# A minibinder on the sheet edge of a dynein light chain

A tryptophan lies beside a methionine and a valine on the β-sheet of the dynein light chain from Taeniidae tapeworms, forming a nonpolar patch near a helix studded with charges. The starting minibinder, 77 residues long, pairs its first strand with the edge of this sheet and lays a helix alongside.

Target: MAFGDVRRHSTGYSGTRWPPTRVIIRITDMTEEMQKMAVNTASDALESCHKLGDIAAFIKKSFDVQLYSGWMCVVGRSFGSQVTHQIQHYIYFFIRDLAILLWKCD

Starting binder: SEIELVSFASEIRDKNDPEDVIEIEVDIFLKEDGTREKRVTIKASSDKPFTEEELEEIKNVIKEGLKIMLELLEEQQ

All structures and binding outcomes here are computed, and none comes from an experiment. Each round makes one or more swaps in the parent sequence, the best binder so far.

## The binder helix and the sheet face

Round 1 tries R13K/L72P. Binder R13 grazes target S69, while L72 rests on target V74 and Y92. The pair is predicted to be harmless but brings no gain, so the parent stays. P72 lies against target S78 and F79, and binder I68 gains a backbone hydrogen bond with target G80, perhaps offsetting contacts lost elsewhere.

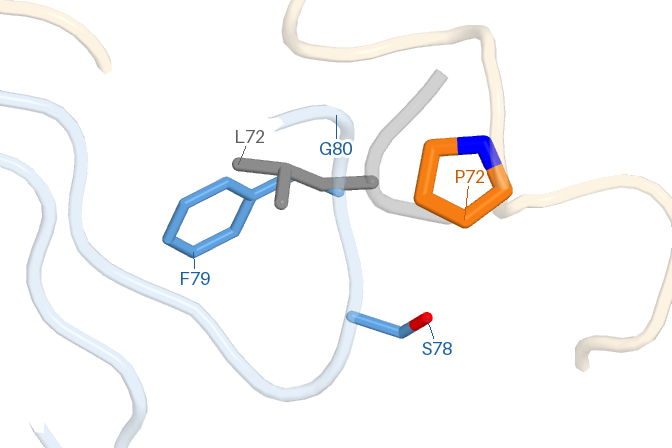
L72P is shown near target S78, F79 and G80, with the old binder laid onto the new pose, the old side chain gray, the new one orange and target residues blue. Dashes in these pictures mark polar contacts in a single prediction; only those that persist from model to model count as bonds in the text.

Round 2 makes E64L/Q76N. E64 skims target M72 and W103, while Q76 touches target F79 and hydrogen-bonds to the S78 backbone. The combination is predicted to boost binding and is carried forward. L64 settles against M72, and N76 only brushes target G80. Leucine probably suits the nonpolar patch better than glutamate, though neither swap is tested alone.

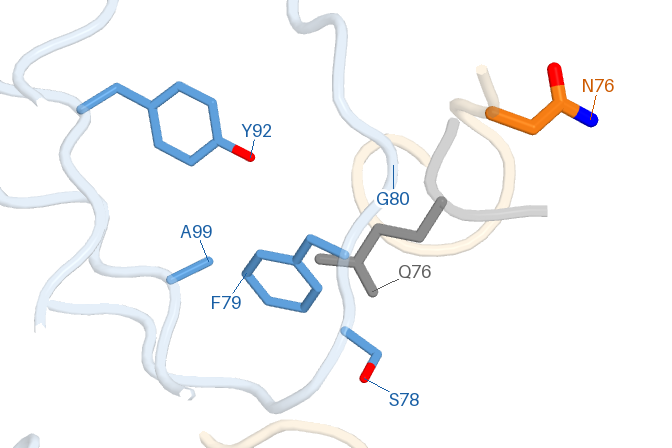
Q76N is shown with target S78, F79 and G80.

In round 3, E71D/L72Q alters a glutamate hydrogen-bonded to target H85 and a leucine touching target V74 and F79. It is predicted to weaken binding and is dropped. D71 merely grazes target Q82, and Q72 keeps F79 but loses V74. A polar amide may be a poor match for this greasy surface.

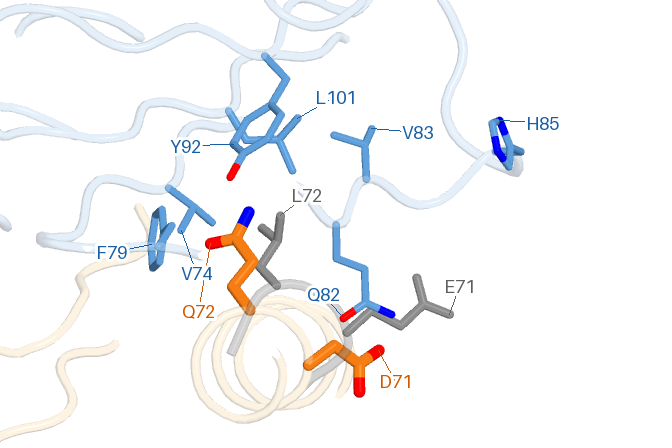
E71D/L72Q is shown with target V74, F79, Q82 and H85.

## The paired strand and its flanks

Round 4 brings V6I/E11D. V6 touches target G76 and F79, and E11 forms a salt bridge with target K60, close to the like-charged D64. The pair is predicted to be helpful and enters the parent sequence. D11 keeps both charged neighbours, while I6 reaches target V74. Fuller packing is a plausible reason, but the credit cannot be divided.

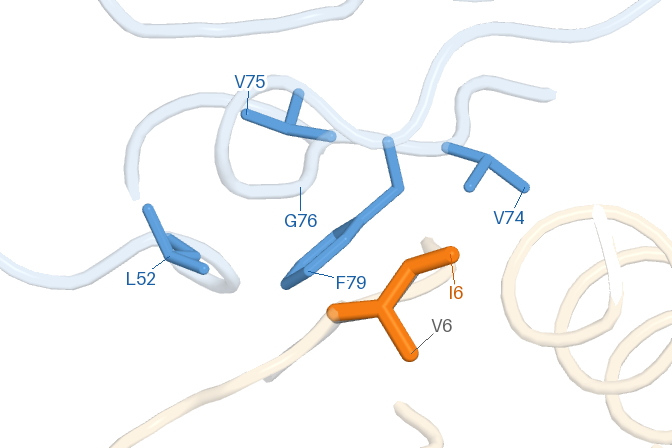
V6I is shown with target V74, G76 and F79.

Round 5, E71V, replaces the glutamate that hydrogen-bonds to target H85. Predicted binding is essentially unchanged, and the parent stays. V71 makes no lasting contact, while binder E75 gains a hydrogen bond to the target V83 backbone. The H85 bond seems dispensable, which casts suspicion on L72Q in round 3.

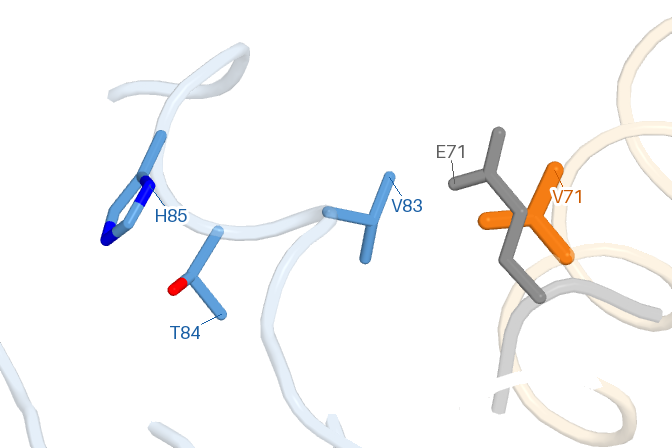
E71V is shown with target V83, T84 and H85.

Round 6 tests I6Y where isoleucine lies on target V74 and G76. The swap is predicted to diminish binding and is discarded. Tyrosine retains G76 but loses V74, suggesting that a ring fits less well than a compact, branched side chain.

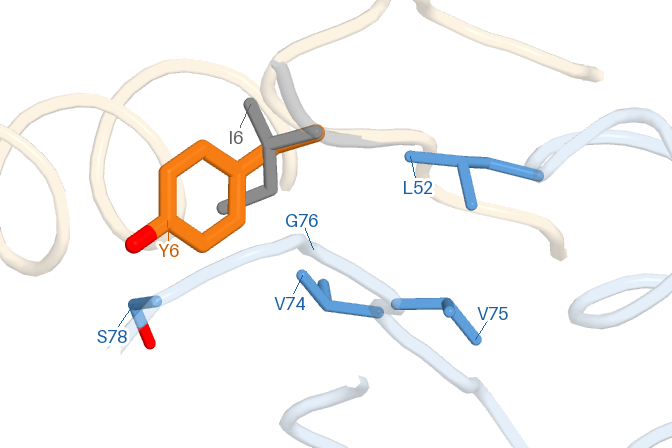
I6Y is shown with target V74, V75 and G76.

Round 7 makes D27G in the binder's second strand, where aspartate only brushes target G53. It is predicted to weaken binding greatly, so D27 stays. Glycine has no steady target contact, and the shifts elsewhere do not readily explain so large an effect. Its flexibility may destabilize the binder's own sheet.

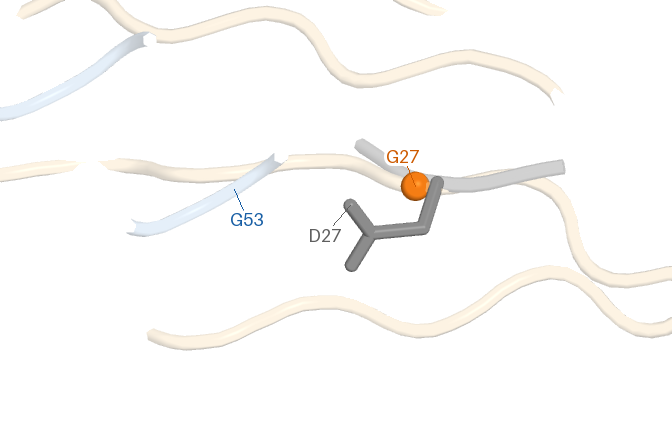
D27G is shown with target G53.

In round 8, F8I changes the ring that rests on target M72, V74 and W103. The swap is predicted to be very harmful and is rejected. No reliable bound arrangement emerges. The patch probably needs the breadth of an aromatic ring, which isoleucine lacks despite being nonpolar.

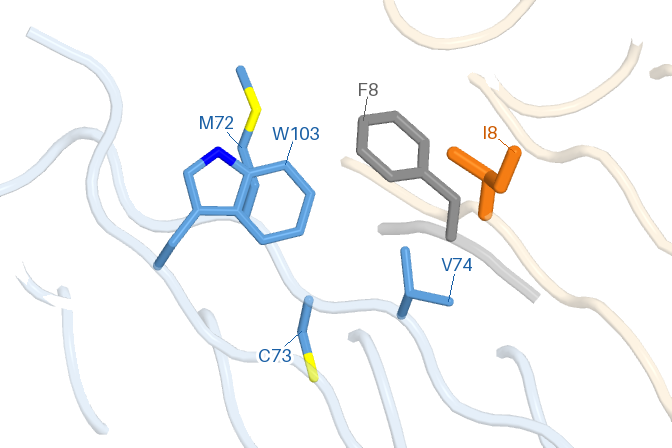
F8I is shown laid onto the earlier design's pose, with target M72, V74 and W103.

Round 9 combines L5A/L72F. L5 shares a backbone hydrogen bond with target R77, and L72 sits loosely among target V74, F79, V83 and L101. The pair is predicted to diminish binding sharply and is dropped. A5 keeps the backbone bond, and F72 presses on target F79, V83, Y92 and A99. The ring may crowd the site, or alanine may support the strand poorly.

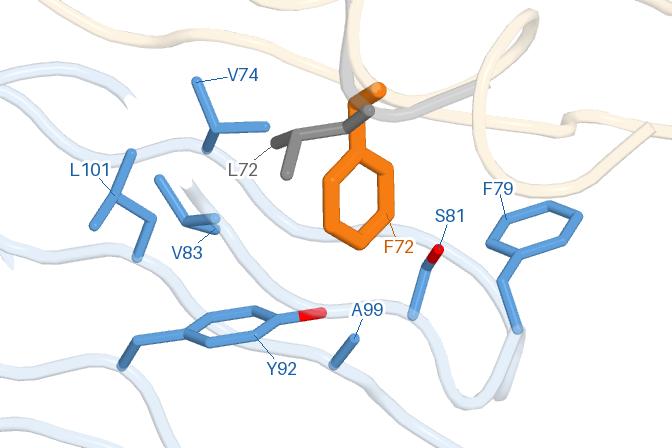
L72F is shown with target F79, V83, Y92 and A99.

## The polar rim and the scaffold behind it

Round 10 tries E4Y. The glutamate lies against target K51 and L52 and hydrogen-bonds to the L52 backbone. Tyrosine is predicted to weaken binding severely, and the parent stands. The variant cannot be placed on the target with confidence. An acidic hydrogen-bond acceptor may be what this spot beside a lysine requires.

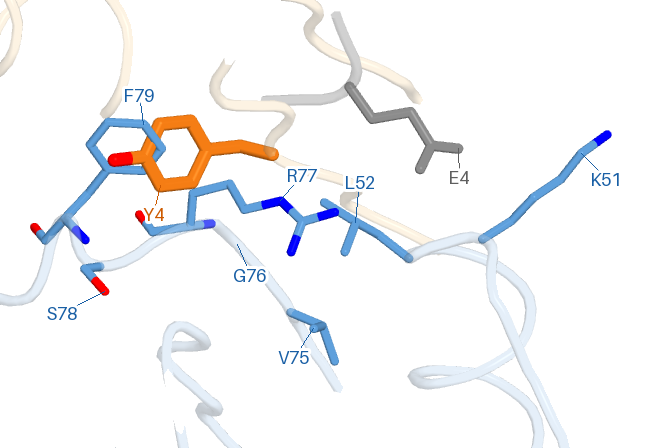
E4Y is shown laid onto the earlier design's pose, with target K51 and L52.

Round 11 makes E23D/K48E/F50L. E23 forms a salt bridge with target K61, while binder loop residues K48 and F50 have no regular target contact. The set is predicted to strengthen binding and is kept. D23 preserves the bridge and also nestles against K61, and binder L72 gains contact with target V74. A snugger ion pair may help, though the loop swaps could act indirectly.

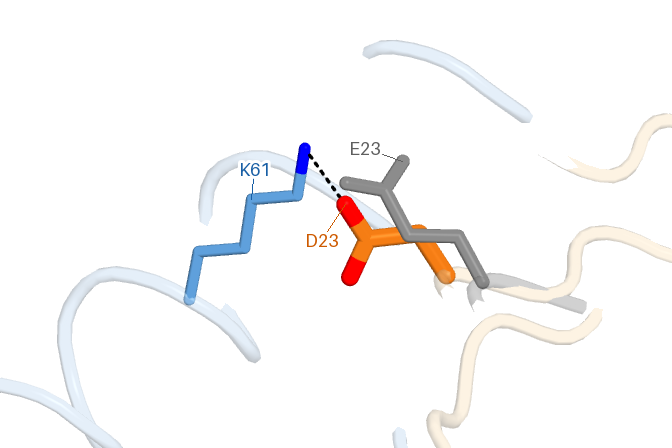
E23D is shown with target K61.

Round 12 places A44P in the third strand, where alanine does not engage the target. It is predicted to be harmless, with no gain, and is not adopted. Proline also stays clear of the target, which may explain the indifference.

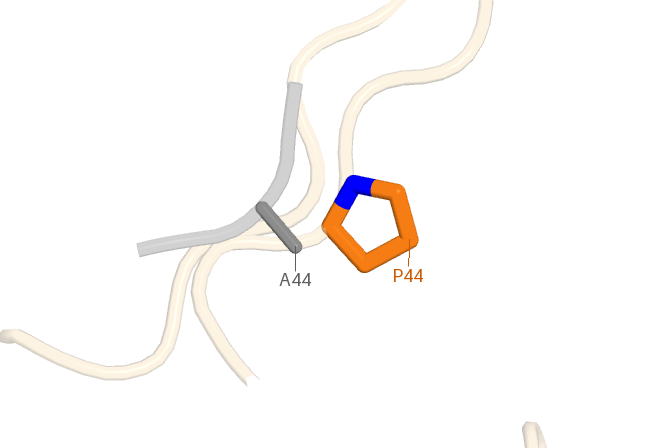
A44P is shown with no target residue near enough to draw.

Round 13 pairs E4K/N76P. In this parent, E4 touches target K51 and L52, and N76 touches target S78 and F79. The pair is predicted to be very harmful and is set aside. K4 keeps only L52, and P76 just grazes target Q82. Repulsion from K51 would fit a preference for acid at position 4, but proline may also disturb the helix end.

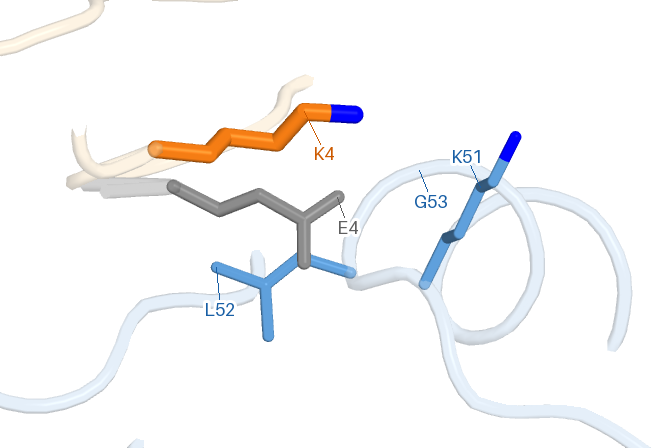
E4K is shown with target K51, L52 and G53.

Round 14, E25Q, changes a glutamate lying on target G53 near the acidic D54. It is predicted to boost binding and joins the parent sequence. Glutamine keeps the G53 contact with nearly the same shape, so relief of charge repulsion is the likely cause.

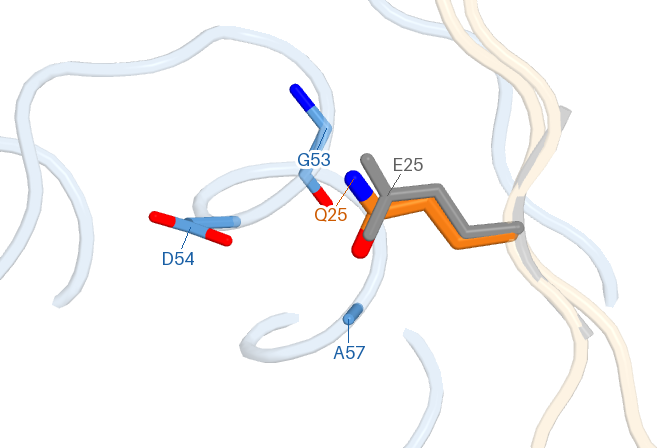
E25Q is shown with target G53, D54 and A57.

## Around target V74 and F79

Round 15 tests I6F, with isoleucine now touching target V74 and F79. The swap is predicted to diminish binding greatly and is rejected. F6 contacts target V74 and G76, while binder L72 loses V74 and F79. As with tyrosine, the ring seems too bulky, here perhaps nudging the binder helix away.

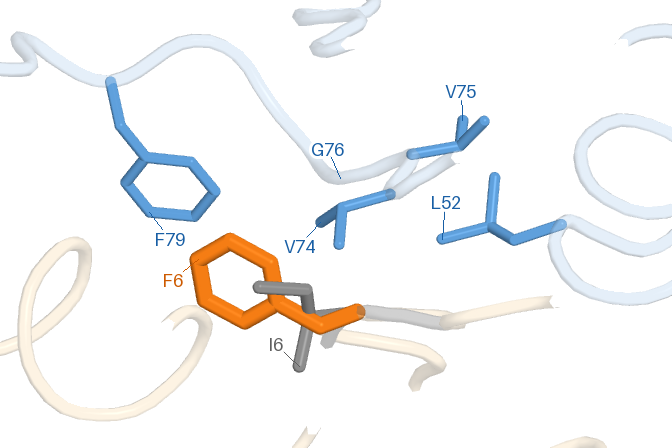
I6F is shown with target V74, G76 and F79.

Round 16, I6V/N76A, alters the same isoleucine and an asparagine that hydrogen-bonds to target S78 and touches F79. It is predicted to be harmful and is dropped. V6 meets target G76 and F79 but misses V74, and A76 loses hold of the target. Either loss could be responsible.

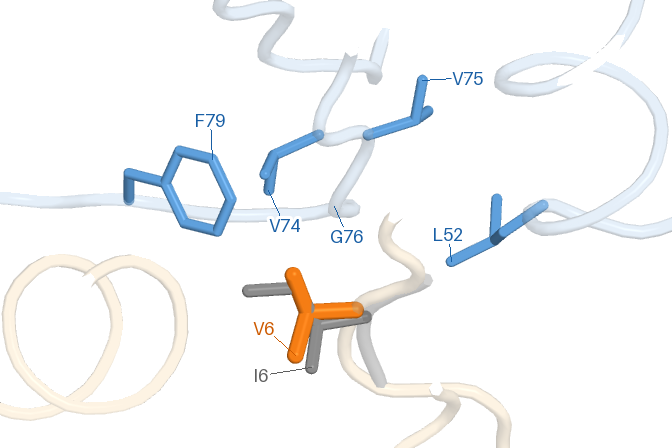
I6V is shown with target V74, G76 and F79.

Round 17 makes L72F/L73M. L72 contacts target V74, F79, G80, S81 and L101, with a backbone hydrogen bond to G80, while L73 skims target S78 and F79. The pair is predicted to weaken binding, so both leucines stay. F72 reaches target V83 and Y92 but gives up G80 and S81, and M73 grazes F79. Binder E75 and N76 also lose hydrogen bonds. Together with round 9, this suggests the ring is too large, although it is never tested alone.

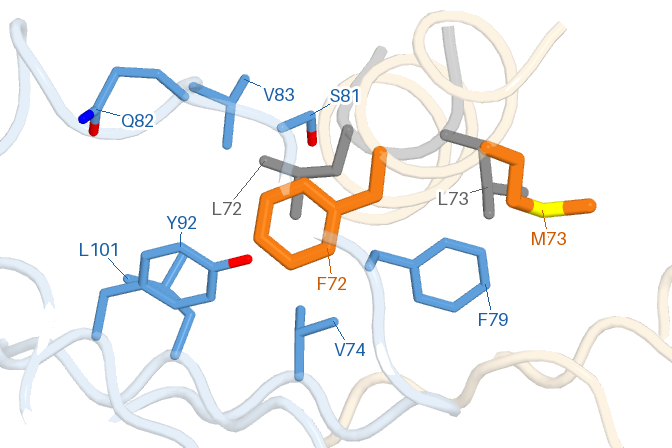
L72F/L73M is shown with target V74, F79, V83 and Y92.

## The second strand beside target D54

Round 18 tries Q25E/F29Y. Q25 rests on target G53, and F29 has no consistent target partner. The pair is predicted to diminish binding and is not kept. Y29 stays off the target, while E25 again puts a negative charge near target D54, supporting the repulsion inferred in round 14.

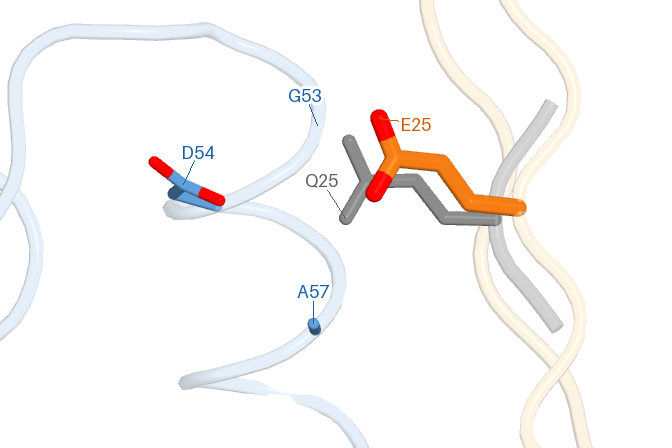
Q25E is shown with target G53, D54 and A57.

## The whole interface

The best design is the parent set in round 14. It carries V6I/E11D/E23D/E25Q/K48E/F50L/E64L/Q76N and is predicted to bind far better than the start, with a confidently modelled interface.

Final binder: SEIELISFASDIRDKNDPEDVIDIQVDIFLKEDGTREKRVTIKASSDEPLTEEELEEIKNVIKLGLKIMLELLEENQ

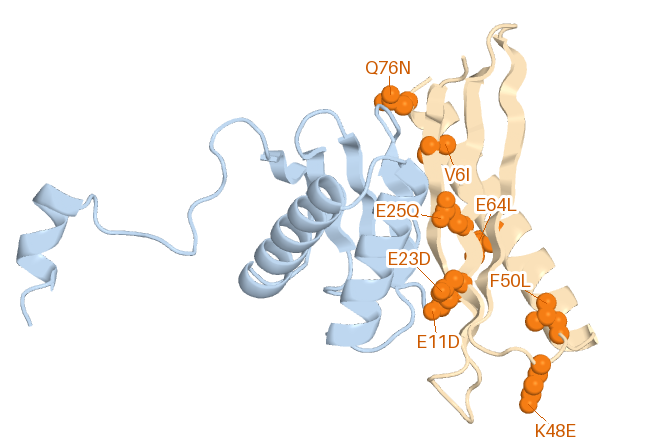
The final complex is shown with the target pale blue, the binder pale orange and side chains that differ from the start as orange spheres.

The predictions favor a binder whose first strand pairs, through the backbones of S7 and A9, with target V75 and C73. That strand does best with phenylalanine at position 8, over target M72, V74 and W103, and isoleucine at position 6. On the binder helix, the favored residues are leucine at 64 and 72 and a hydrogen-bonding side chain at 76, though this evidence comes from combined swaps.

At the rim, the predictions favor glutamate at binder position 4 beside target K51, aspartates at 11 and 23 facing target K60 and K61, and a neutral amide at 25 near target D54. They argue against aromatic rings at binder positions 4, 6 and probably 72, against trading the ring at 8 for isoleucine, and against glycine at 27, even though that position hardly meets the target.